# Mutating a nanobody against a Leuconostoc S24 family peptidase

A glutamate on a strand of the target, an S24 family peptidase from Leuconostoc, meets three arginines and a threonine of the starting nanobody. All structures and outcomes here are computed rather than measured, with each effect judged by comparing predicted interfaces.

Target sequence: MTSEQYLLDGKTELVPYDGEVPPHDFALVVNGDSMLPLFEDKQIIFVNKTKDVRSGQIVIADYDQQAYVKKLVKDENGCRLVSLNKQYKDLPINEEHETSIFGVVVL

Starting nanobody: EVQLVESGGGLVQAGGSLGLSCSASGLLVSDSTMGWYRQAPGKQREFVARIINTGLTVYADTVKGRFTISRDNAKNTVYLQMNSLKPEDTAVYYCSSRLFFGPRYWGQGTLVTVSS

Predicted starting complex, target first:
Amino acid sequence: MTSEQYLLDGKTELVPYDGEVPPHDFALVVNGDSMLPLFEDKQIIFVNKTKDVRSGQIVIADYDQQAYVKKLVKDENGCRLVSLNKQYKDLPINEEHETSIFGVVVL
Amino acid sequence: EVQLVESGGGLVQAGGSLGLSCSASGLLVSDSTMGWYRQAPGKQREFVARIINTGLTVYADTVKGRFTISRDNAKNTVYLQMNSLKPEDTAVYYCSSRLFFGPRYWGQGTLVTVSS
């Protein structure tokens, strides 16, 4: 079972972090394995809030009222949110699925 | 106190064009997912077009190639350019908005009538 829950419901929580902190607007804790091998479960990631997003970037997105960390892909086959772990299905961005993109993960 | 006010509706002949506007207050169009929906008499409200906060657009299959959604963030306004209009496009057109994880808001609607 994938865990794709994230802390973008209008609440924030503080987590201990003893590494170097890059410039960022938010920090989030990854839940689950859908972005392996890039991000591990419980990894802290840093996000810039921006609307200037290009294909190939890792984004924080609202997809049908659920928050996701996924790669944005836009190509001849359309626009979709893609997990790096290939066991997960793509999330198409089309008329049936309302989407917004909150920001871009700092790598 | 979010308000969405549509304008530009009217009577137009089939094959013609019409531009709709949606003026927003109480939220920023640039931060929102904005959309157009329509409802013909006796039918359910249906999706027409959406522009998300990044500027990416999505269209219903029935309007692709004929309708264009756009926005002017400085004027806090969303537009729907409707070309090659058909009688089946006759409906009340509603502007809609949603902030990230926020509630959906609706305008009052503007009537578009396409005569054959």
């Amino acid at each position: 079972m994938t865990s794709e829950q994230y802390l973008l419901d209008g609440k924030t929580e503080l987590v201990p972090y003893d590494g170097e902190v890059p410039p960022h607007d938010f920090a989030l804790v990854v839940n689950g394995d859908s972005m392996l091998p890039l991000f591990e479960d419980k990894q802290i990631i840093f996000v810039n809030k921006t609307k200037d997003v290009r294909s190939g970037q890792i984004v924080i997105a609202d997809y049908d009222q659920q928050a996701y960390v996924k790669k944005l892909v836009k190509d001849e086959n359309g626009c979709r949110l893609v997990s790096l772990n290939k066991q997960y299905k793509d999330l198409p961005i089309n008329e049936e699925h309302e989407t917004s993109i909150f920001g871009v993960v700092v790598l | 106190e979010v308000q969405l006010v549509e304008s530009g509706g009217g009577l137009v002949q089939a094959g013609g064009s019409l531009g709709l506007s949606c003026s927003a207050s109480g939220l920023l169009v640039s931060d929102s997912t904005m959309g157009w929906y329509r409802q013909a008499p006796g039918k359910q409200r249906e999706f027409v077009a959406r522009i998300i906060n990044t500027g990416l657009t999505v269209y219903a299959d029935t309007v692709k190639g004929r309708f264009t959604i756009s926005r002017d963030n400085a004027k806090n306004t969303v537009y729907l350019q409707m070309n090659s209009l058909k009688p089946e496009d006759t409906a009340v057109y509603y502007c809609s908005s949603r902030l990230f994880f926020g509630p959906r808001y609706w305008g009052q609607g503007t009537l578009v009538t396409v005569s054959s």

Numbering is sequential along each chain and follows no antibody scheme. The glutamate is target Glu98: binder Arg98 and Arg104 form salt bridges with it, while Thr33 and Arg50 rest against it. Elsewhere, CDR2 reaches target Val53 and Ile101, and CDR3 lies over target Asp62 and its neighbors.

## Trial 1: threonine 33 to histidine

Mutating threonine 33 to histidine in CDR1 ranks worse than the start. Besides touching target Glu98, the threonine hydrogen-bonds to the backbone of target Thr99. The variant has no reliable pose, so a poor fit of the larger ring is only an inference.

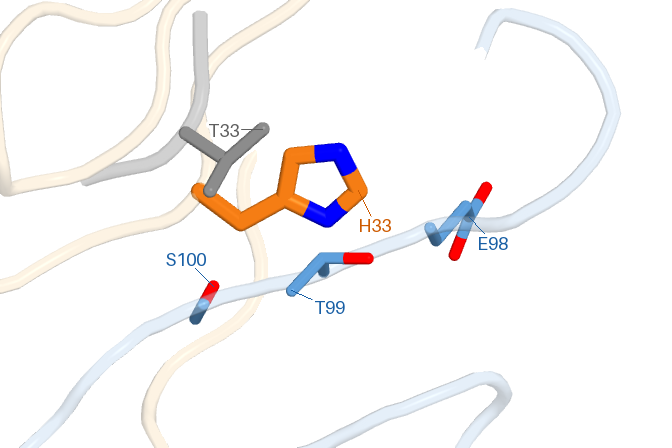
Threonine 33 to histidine near target Glu98, Thr99 and Ser100, with the old side chain gray, the new one orange and target residues blue. Only one of the repeated predictions is pictured each time, with dashes for its possible hydrogen bonds; the text counts only contacts that most of the models share.

## Trial 2: arginine 50 to serine

In CDR2, arginine 50 to serine is computed to be unfavorable. Serine is probably too short to replace the arginine against target Glu98, although the variant cannot be placed with confidence.

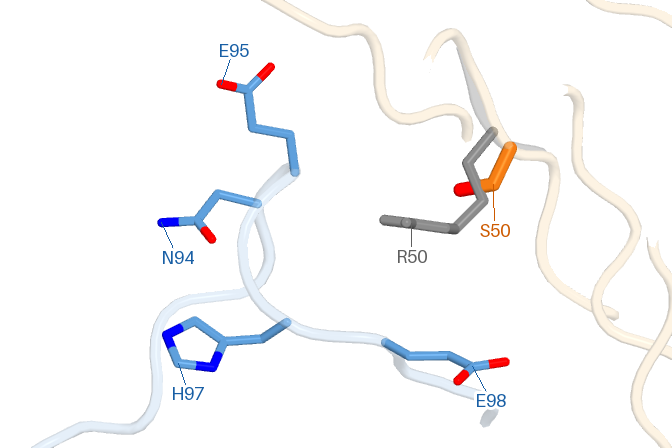
Arginine 50 to serine, with target Asn94, Glu95, His97 and Glu98.

## Trial 3: phenylalanine 101 to leucine

Changing phenylalanine 101 to leucine in CDR3 improves predicted binding, and the mutation is carried forward. Leucine gives up contact with target Leu8, keeps Asp62, Gln65, Gln66 and Ala67, and adds a backbone hydrogen bond to Asp62. The smaller side chain may let the loop settle into a better hydrogen-bonding position.

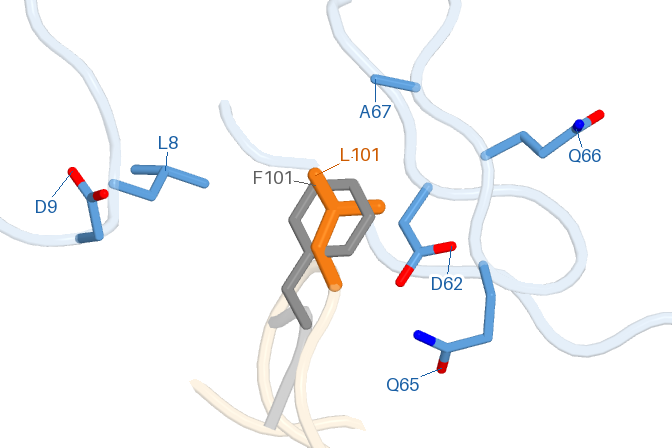
Phenylalanine 101 to leucine, with target Leu8, Asp62, Gln65, Gln66 and Ala67.

## Trial 4: glycine 102 to arginine

Glycine 102 to arginine, also in CDR3, ranks worse than the best design so far. Glycine grazes target Gln65, whereas arginine finds no stable partner. Binder Phe100 gains contact with target Ile60, but this apparently does not repay the added bulk or lost flexibility.

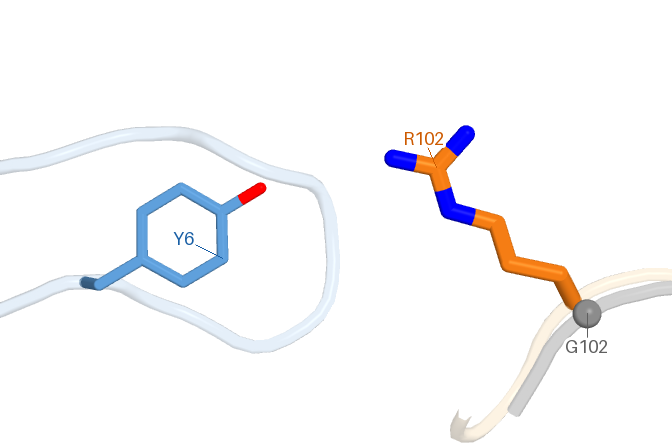
Glycine 102 to arginine, with target Tyr6.

## Trial 5: tyrosine 59 to phenylalanine

With tyrosine 59 to phenylalanine in CDR2, predicted binding is essentially unchanged, and tyrosine stays. Either ring only brushes target Glu95, suggesting that the hydroxyl contributes little.

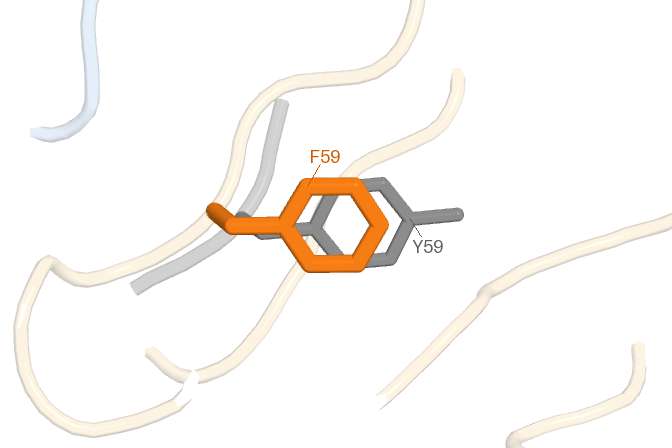
Tyrosine 59 to phenylalanine, with no target residue close enough to draw.

## Trial 6: asparagine 53 to lysine

The CDR2 mutation asparagine 53 to lysine gives a far poorer predicted binder. Asparagine hydrogen-bonds to the backbone of target Ile101, an interaction that depends on distance and direction. A long, charged lysine probably cannot reproduce it, though its pose is uncertain.

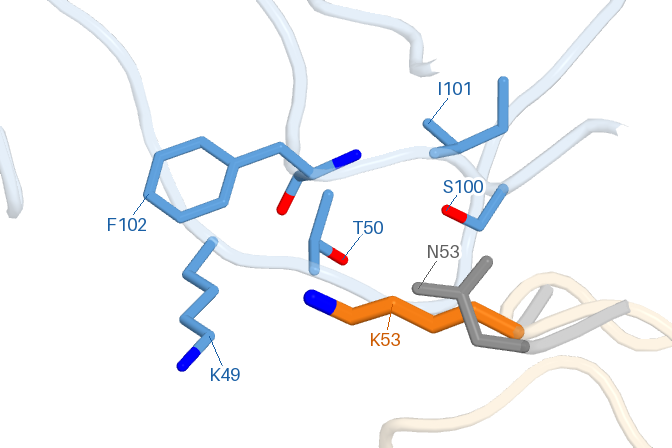
Asparagine 53 to lysine, laid onto the earlier design's pose beside target Ser100, Ile101 and Phe102.

## Trial 7: serine 32 to alanine and leucine 56 to isoleucine

Together, serine 32 to alanine in CDR1 and leucine 56 to isoleucine in CDR2 rank better, and both are kept. Neither residue at position 32 touches the target consistently. At 56, leucine contacts target Cys79, while isoleucine also reaches Leu72 and Lys74. Branching nearer the backbone may suit this largely nonpolar patch, but neither mutation can be credited alone.

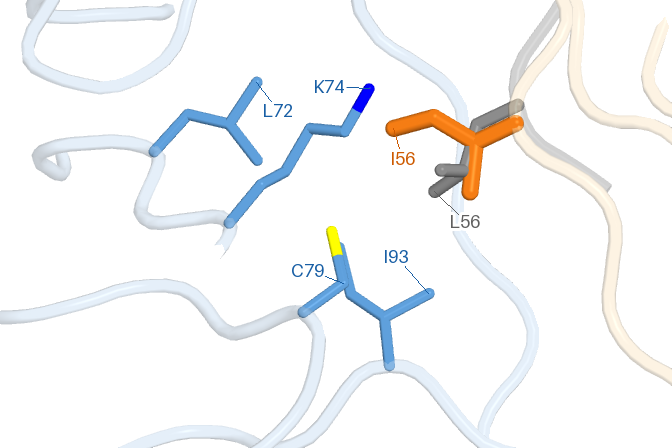
Leucine 56 to isoleucine, with target Leu72, Lys74, Cys79 and Ile93.

## Trial 8: asparagine 53 to aspartate

Asparagine 53 to aspartate sharply reduces predicted binding. In the best design so far, asparagine lies against target Ser100 and Ile101 and bonds to the latter's backbone; aspartate yields no dependable pose. It has nearly the same shape but is charged and lacks the amide's hydrogen-bond donor. Taken with lysine, this suggests a need for a short, neutral amide.

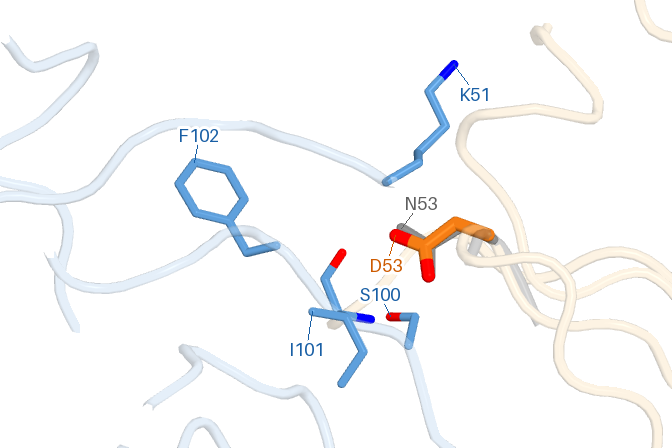
Asparagine 53 to aspartate, laid onto the earlier design's pose beside target Lys51, Ser100 and Ile101.

## Trial 9: arginine 50 to lysine

Mutating arginine 50 to lysine ranks worse. Arginine now forms a salt bridge with target Glu98 and hydrogen bonds to the backbones of Asn94 and Glu95. Lysine bonds to the backbones of target Asn94 and His97 but misses Glu98. Binder Thr33 and Arg98 also lose packing against target Glu98 and Gln65, respectively. Charge alone seems insufficient without arginine's broad guanidinium group, which can hold several partners at once.

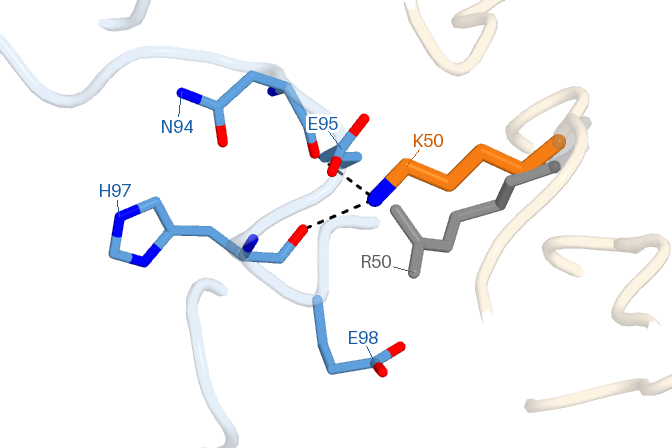
Arginine 50 to lysine, with target Asn94, Glu95, His97 and Glu98.

## Trial 10: leucine 101 to glycine

Leucine 101 to glycine is computed to be unfavorable. The backbone hydrogen bond shifts from target Asp62 to Gln65, and packing against Asp62, Gln65 and Gln66 disappears. Binder Phe100 trades target Ala61 for Gln65, and binder Thr33 loses target Glu98. Of the three residues tried here, the mid-sized leucine appears to fit best.

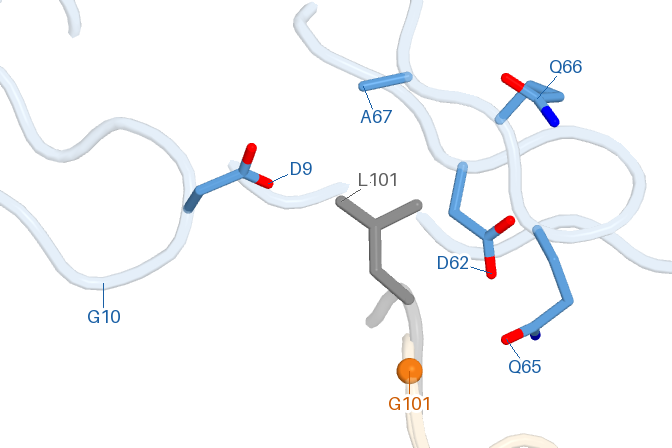
Leucine 101 to glycine, with target Asp62, Gln65, Gln66 and Ala67.

## Trial 11: aspartate 31 to asparagine and glycine 102 to glutamate

Combining aspartate 31 to asparagine in CDR1 with glycine 102 to glutamate ranks far worse. At 31, a salt bridge with target Lys51 becomes a hydrogen bond. At 102, glycine by now makes a backbone hydrogen bond to target Gln65, which glutamate hardly reaches. Binder Asn53 also loses packing against target Ile101, as does binder Ile56 against target Leu72. Either mutation, or both, could be responsible.

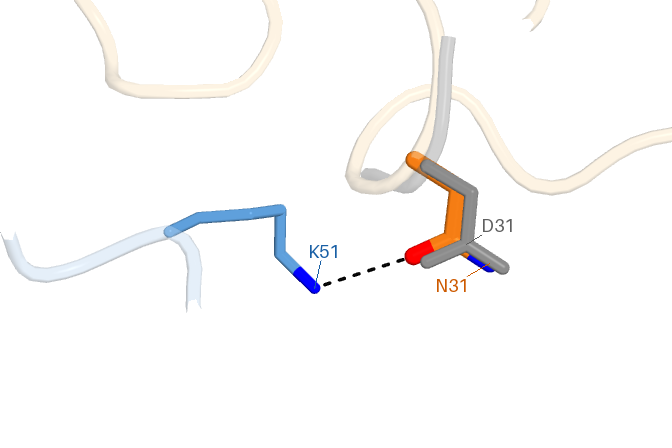
Aspartate 31 to asparagine, with target Lys51.

## Trial 12: arginine 50 to phenylalanine

After arginine 50 to phenylalanine, predicted binding is greatly reduced. The ring touches target Ile93 and Glu98 but supplies neither the salt bridge nor the hydrogen bonds. Binder Asn53 loses packing against target Ser100, and binder Val58 against target Glu95. Nonpolar bulk seems a poor substitute for this polar network.

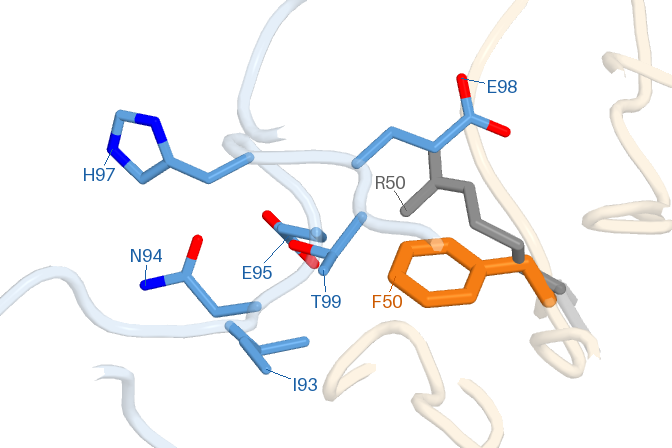
Arginine 50 to phenylalanine, with target Ile93, Asn94, Glu95 and Glu98.

## Trial 13: aspartate 31 to tyrosine and tyrosine 59 to histidine

Aspartate 31 to tyrosine plus tyrosine 59 to histidine makes a much poorer predicted binder. Tyr31 leans on target Lys51 without pairing its charge, and His59 remains at the fringe of target Glu95. Binder Asp61 gains a backbone hydrogen bond to that glutamate, but binder Arg50 loses its bridge to target Glu98, and binder Asn53 its packing against target Ser100. The lost salt bridges are a plausible cause, though the mutations' effects cannot be separated.

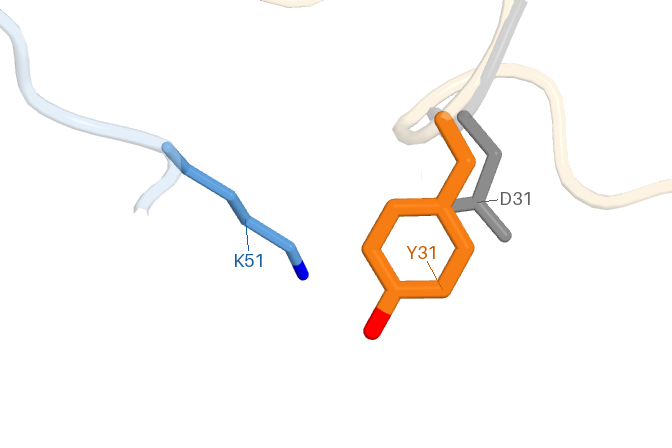
Aspartate 31 to tyrosine, with target Lys51.

## Trial 14: threonine 54 to isoleucine

In CDR2, threonine 54 to isoleucine is computed to be favorable and joins the best design so far. Both residues contact target Lys51, Val53 and Ile101, and binder Ile56 loses target Leu72, so new partners do not explain the gain. Isoleucine may simply match the hydrocarbon of these side chains better than a hydroxyl-bearing threonine does.

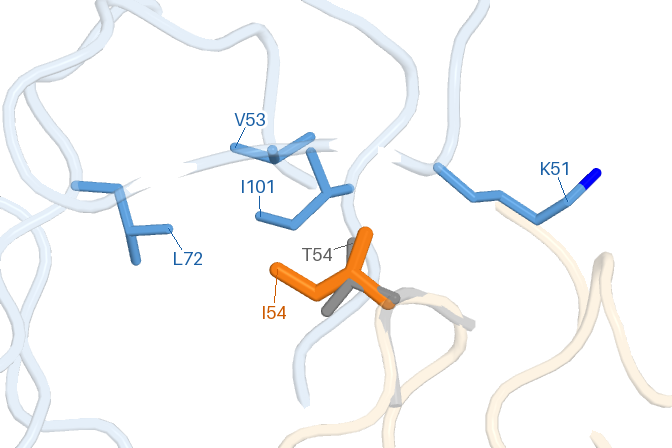
Threonine 54 to isoleucine, with target Lys51, Val53, Leu72 and Ile101.

## Trial 15: isoleucine 52 to leucine and phenylalanine 100 to leucine

Pairing isoleucine 52 to leucine in CDR2 with phenylalanine 100 to leucine in CDR3 ranks far worse. Position 52 still touches target Thr99. Position 100 keeps target Phe102 but exchanges Ile60, Ala61 and Asp62 for Ser100. New hydrogen bonds from binder Thr33 to target Ser100 and binder Arg98 to target Gln65 do not compensate, nor does binder Leu101 reaching target Phe102. Losing the ring may be the cost, but this trial does not isolate it.

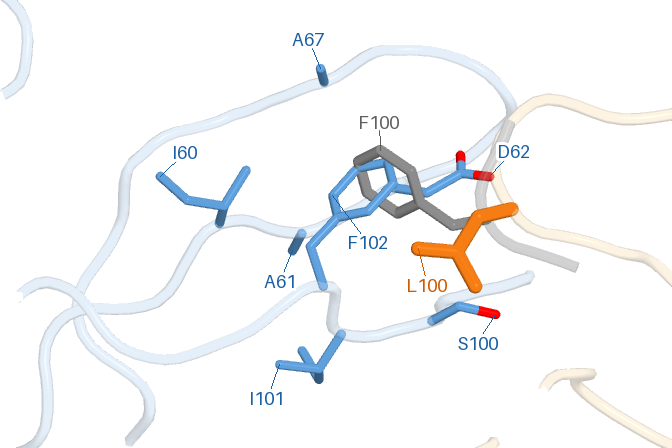
Phenylalanine 100 to leucine, with target Ile60, Ala61, Asp62, Ser100 and Phe102.

## Trial 16: isoleucine 54 to methionine

Changing isoleucine 54 to methionine reduces predicted binding. Methionine retains target Val53 and Ile101 but swaps Lys51 for Leu72, while binder Asn53 loses target Ser100. Both side chains are hydrophobic, so isoleucine's compact, branched shape probably matters too.

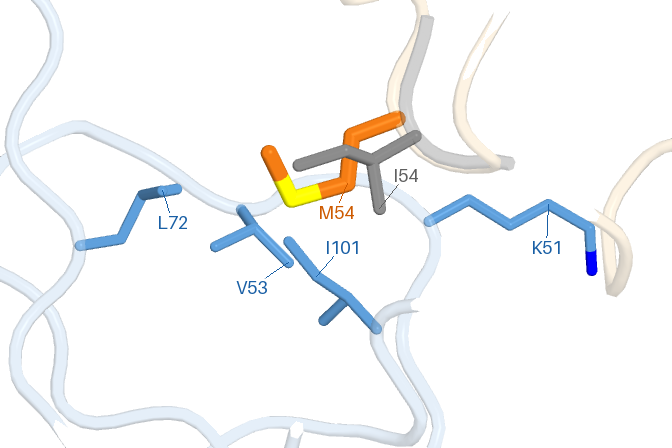
Isoleucine 54 to methionine, with target Lys51, Val53, Leu72 and Ile101.

## Trial 17: isoleucine 52 to lysine

Isoleucine 52 to lysine is computed to be strongly unfavorable. Isoleucine sits against target Thr99, and no trustworthy pose emerges for lysine. Burying a charge where a nonpolar side chain sat is one possible explanation.

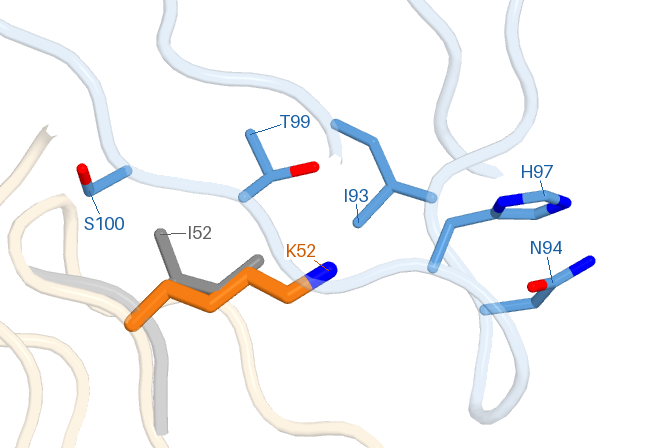
Isoleucine 52 to lysine, laid onto the earlier design's pose beside target Ile93, His97 and Thr99.

## Trial 18: phenylalanine 100 to glycine

With phenylalanine 100 to glycine, the design ranks far worse. The ring covers target Ile60, Ala61, Asp62 and Phe102, whereas glycine only skims Asp62, Ser100 and Phe102. Binder Leu101 also loses its backbone hydrogen bond to target Asp62 and its contact with Gln66, suggesting that the ring helps position its neighbor.

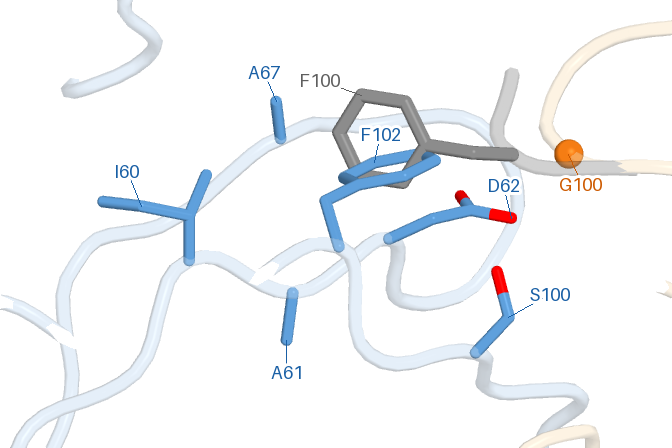
Phenylalanine 100 to glycine, with target Ile60, Ala61, Asp62 and Phe102.

## The final design

The overall best design comes from trial 14: EVQLVESGGGLVQAGGSLGLSCSASGLLVSDATMGWYRQAPGKQREFVARIINIGITVYADTVKGRFTISRDNAKNTVYLQMNSLKPEDTAVYYCSSRLFLGPRYWGQGTLVTVSS

It carries serine 32 to alanine, threonine 54 to isoleucine, leucine 56 to isoleucine and phenylalanine 101 to leucine. It ranks far better than the start, and its interface is predicted with moderate confidence.

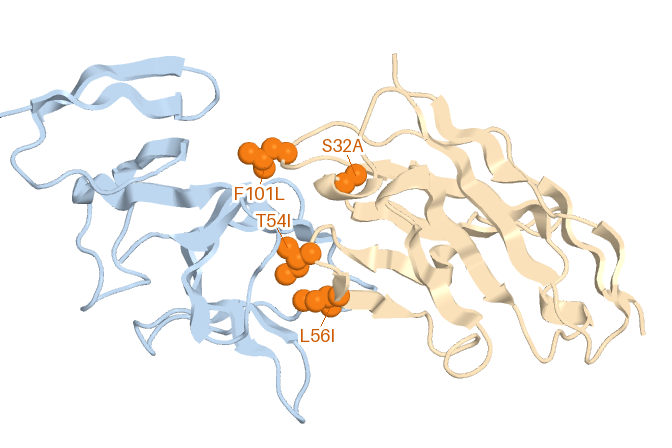
The final complex, with the target pale blue, the binder pale orange and side chains that differ from the start as orange spheres.

## What this target wants from a binder

The predictions favor precisely fitted polar groups along the target strand from Glu98 to Ile101. Binder Arg50 pairs with target Glu98, alongside the untested Arg98 and Arg104, while the small, neutral Thr33 and Asn53 bond to the strand's backbone. Binder Asp31 opposite target Lys51 also appears worth keeping, though it is changed only in paired mutations.

Around this core, they favor well-shaped hydrophobic side chains: phenylalanine at 100 over target Ile60 and Phe102, leucine at 101 beside target Asp62, isoleucine at 52 against target Thr99, and isoleucine at 54 against target Val53 and Ile101. Binder Ile56, near target Cys79, is supported only together with Ala32.

They disfavor charges at binder positions 52, 53 and 102, glycine at 100 or 101, and every replacement tried for Thr33 or Arg50. The predicted gains come from modest changes in shape and hydrophobicity that leave the polar core in place.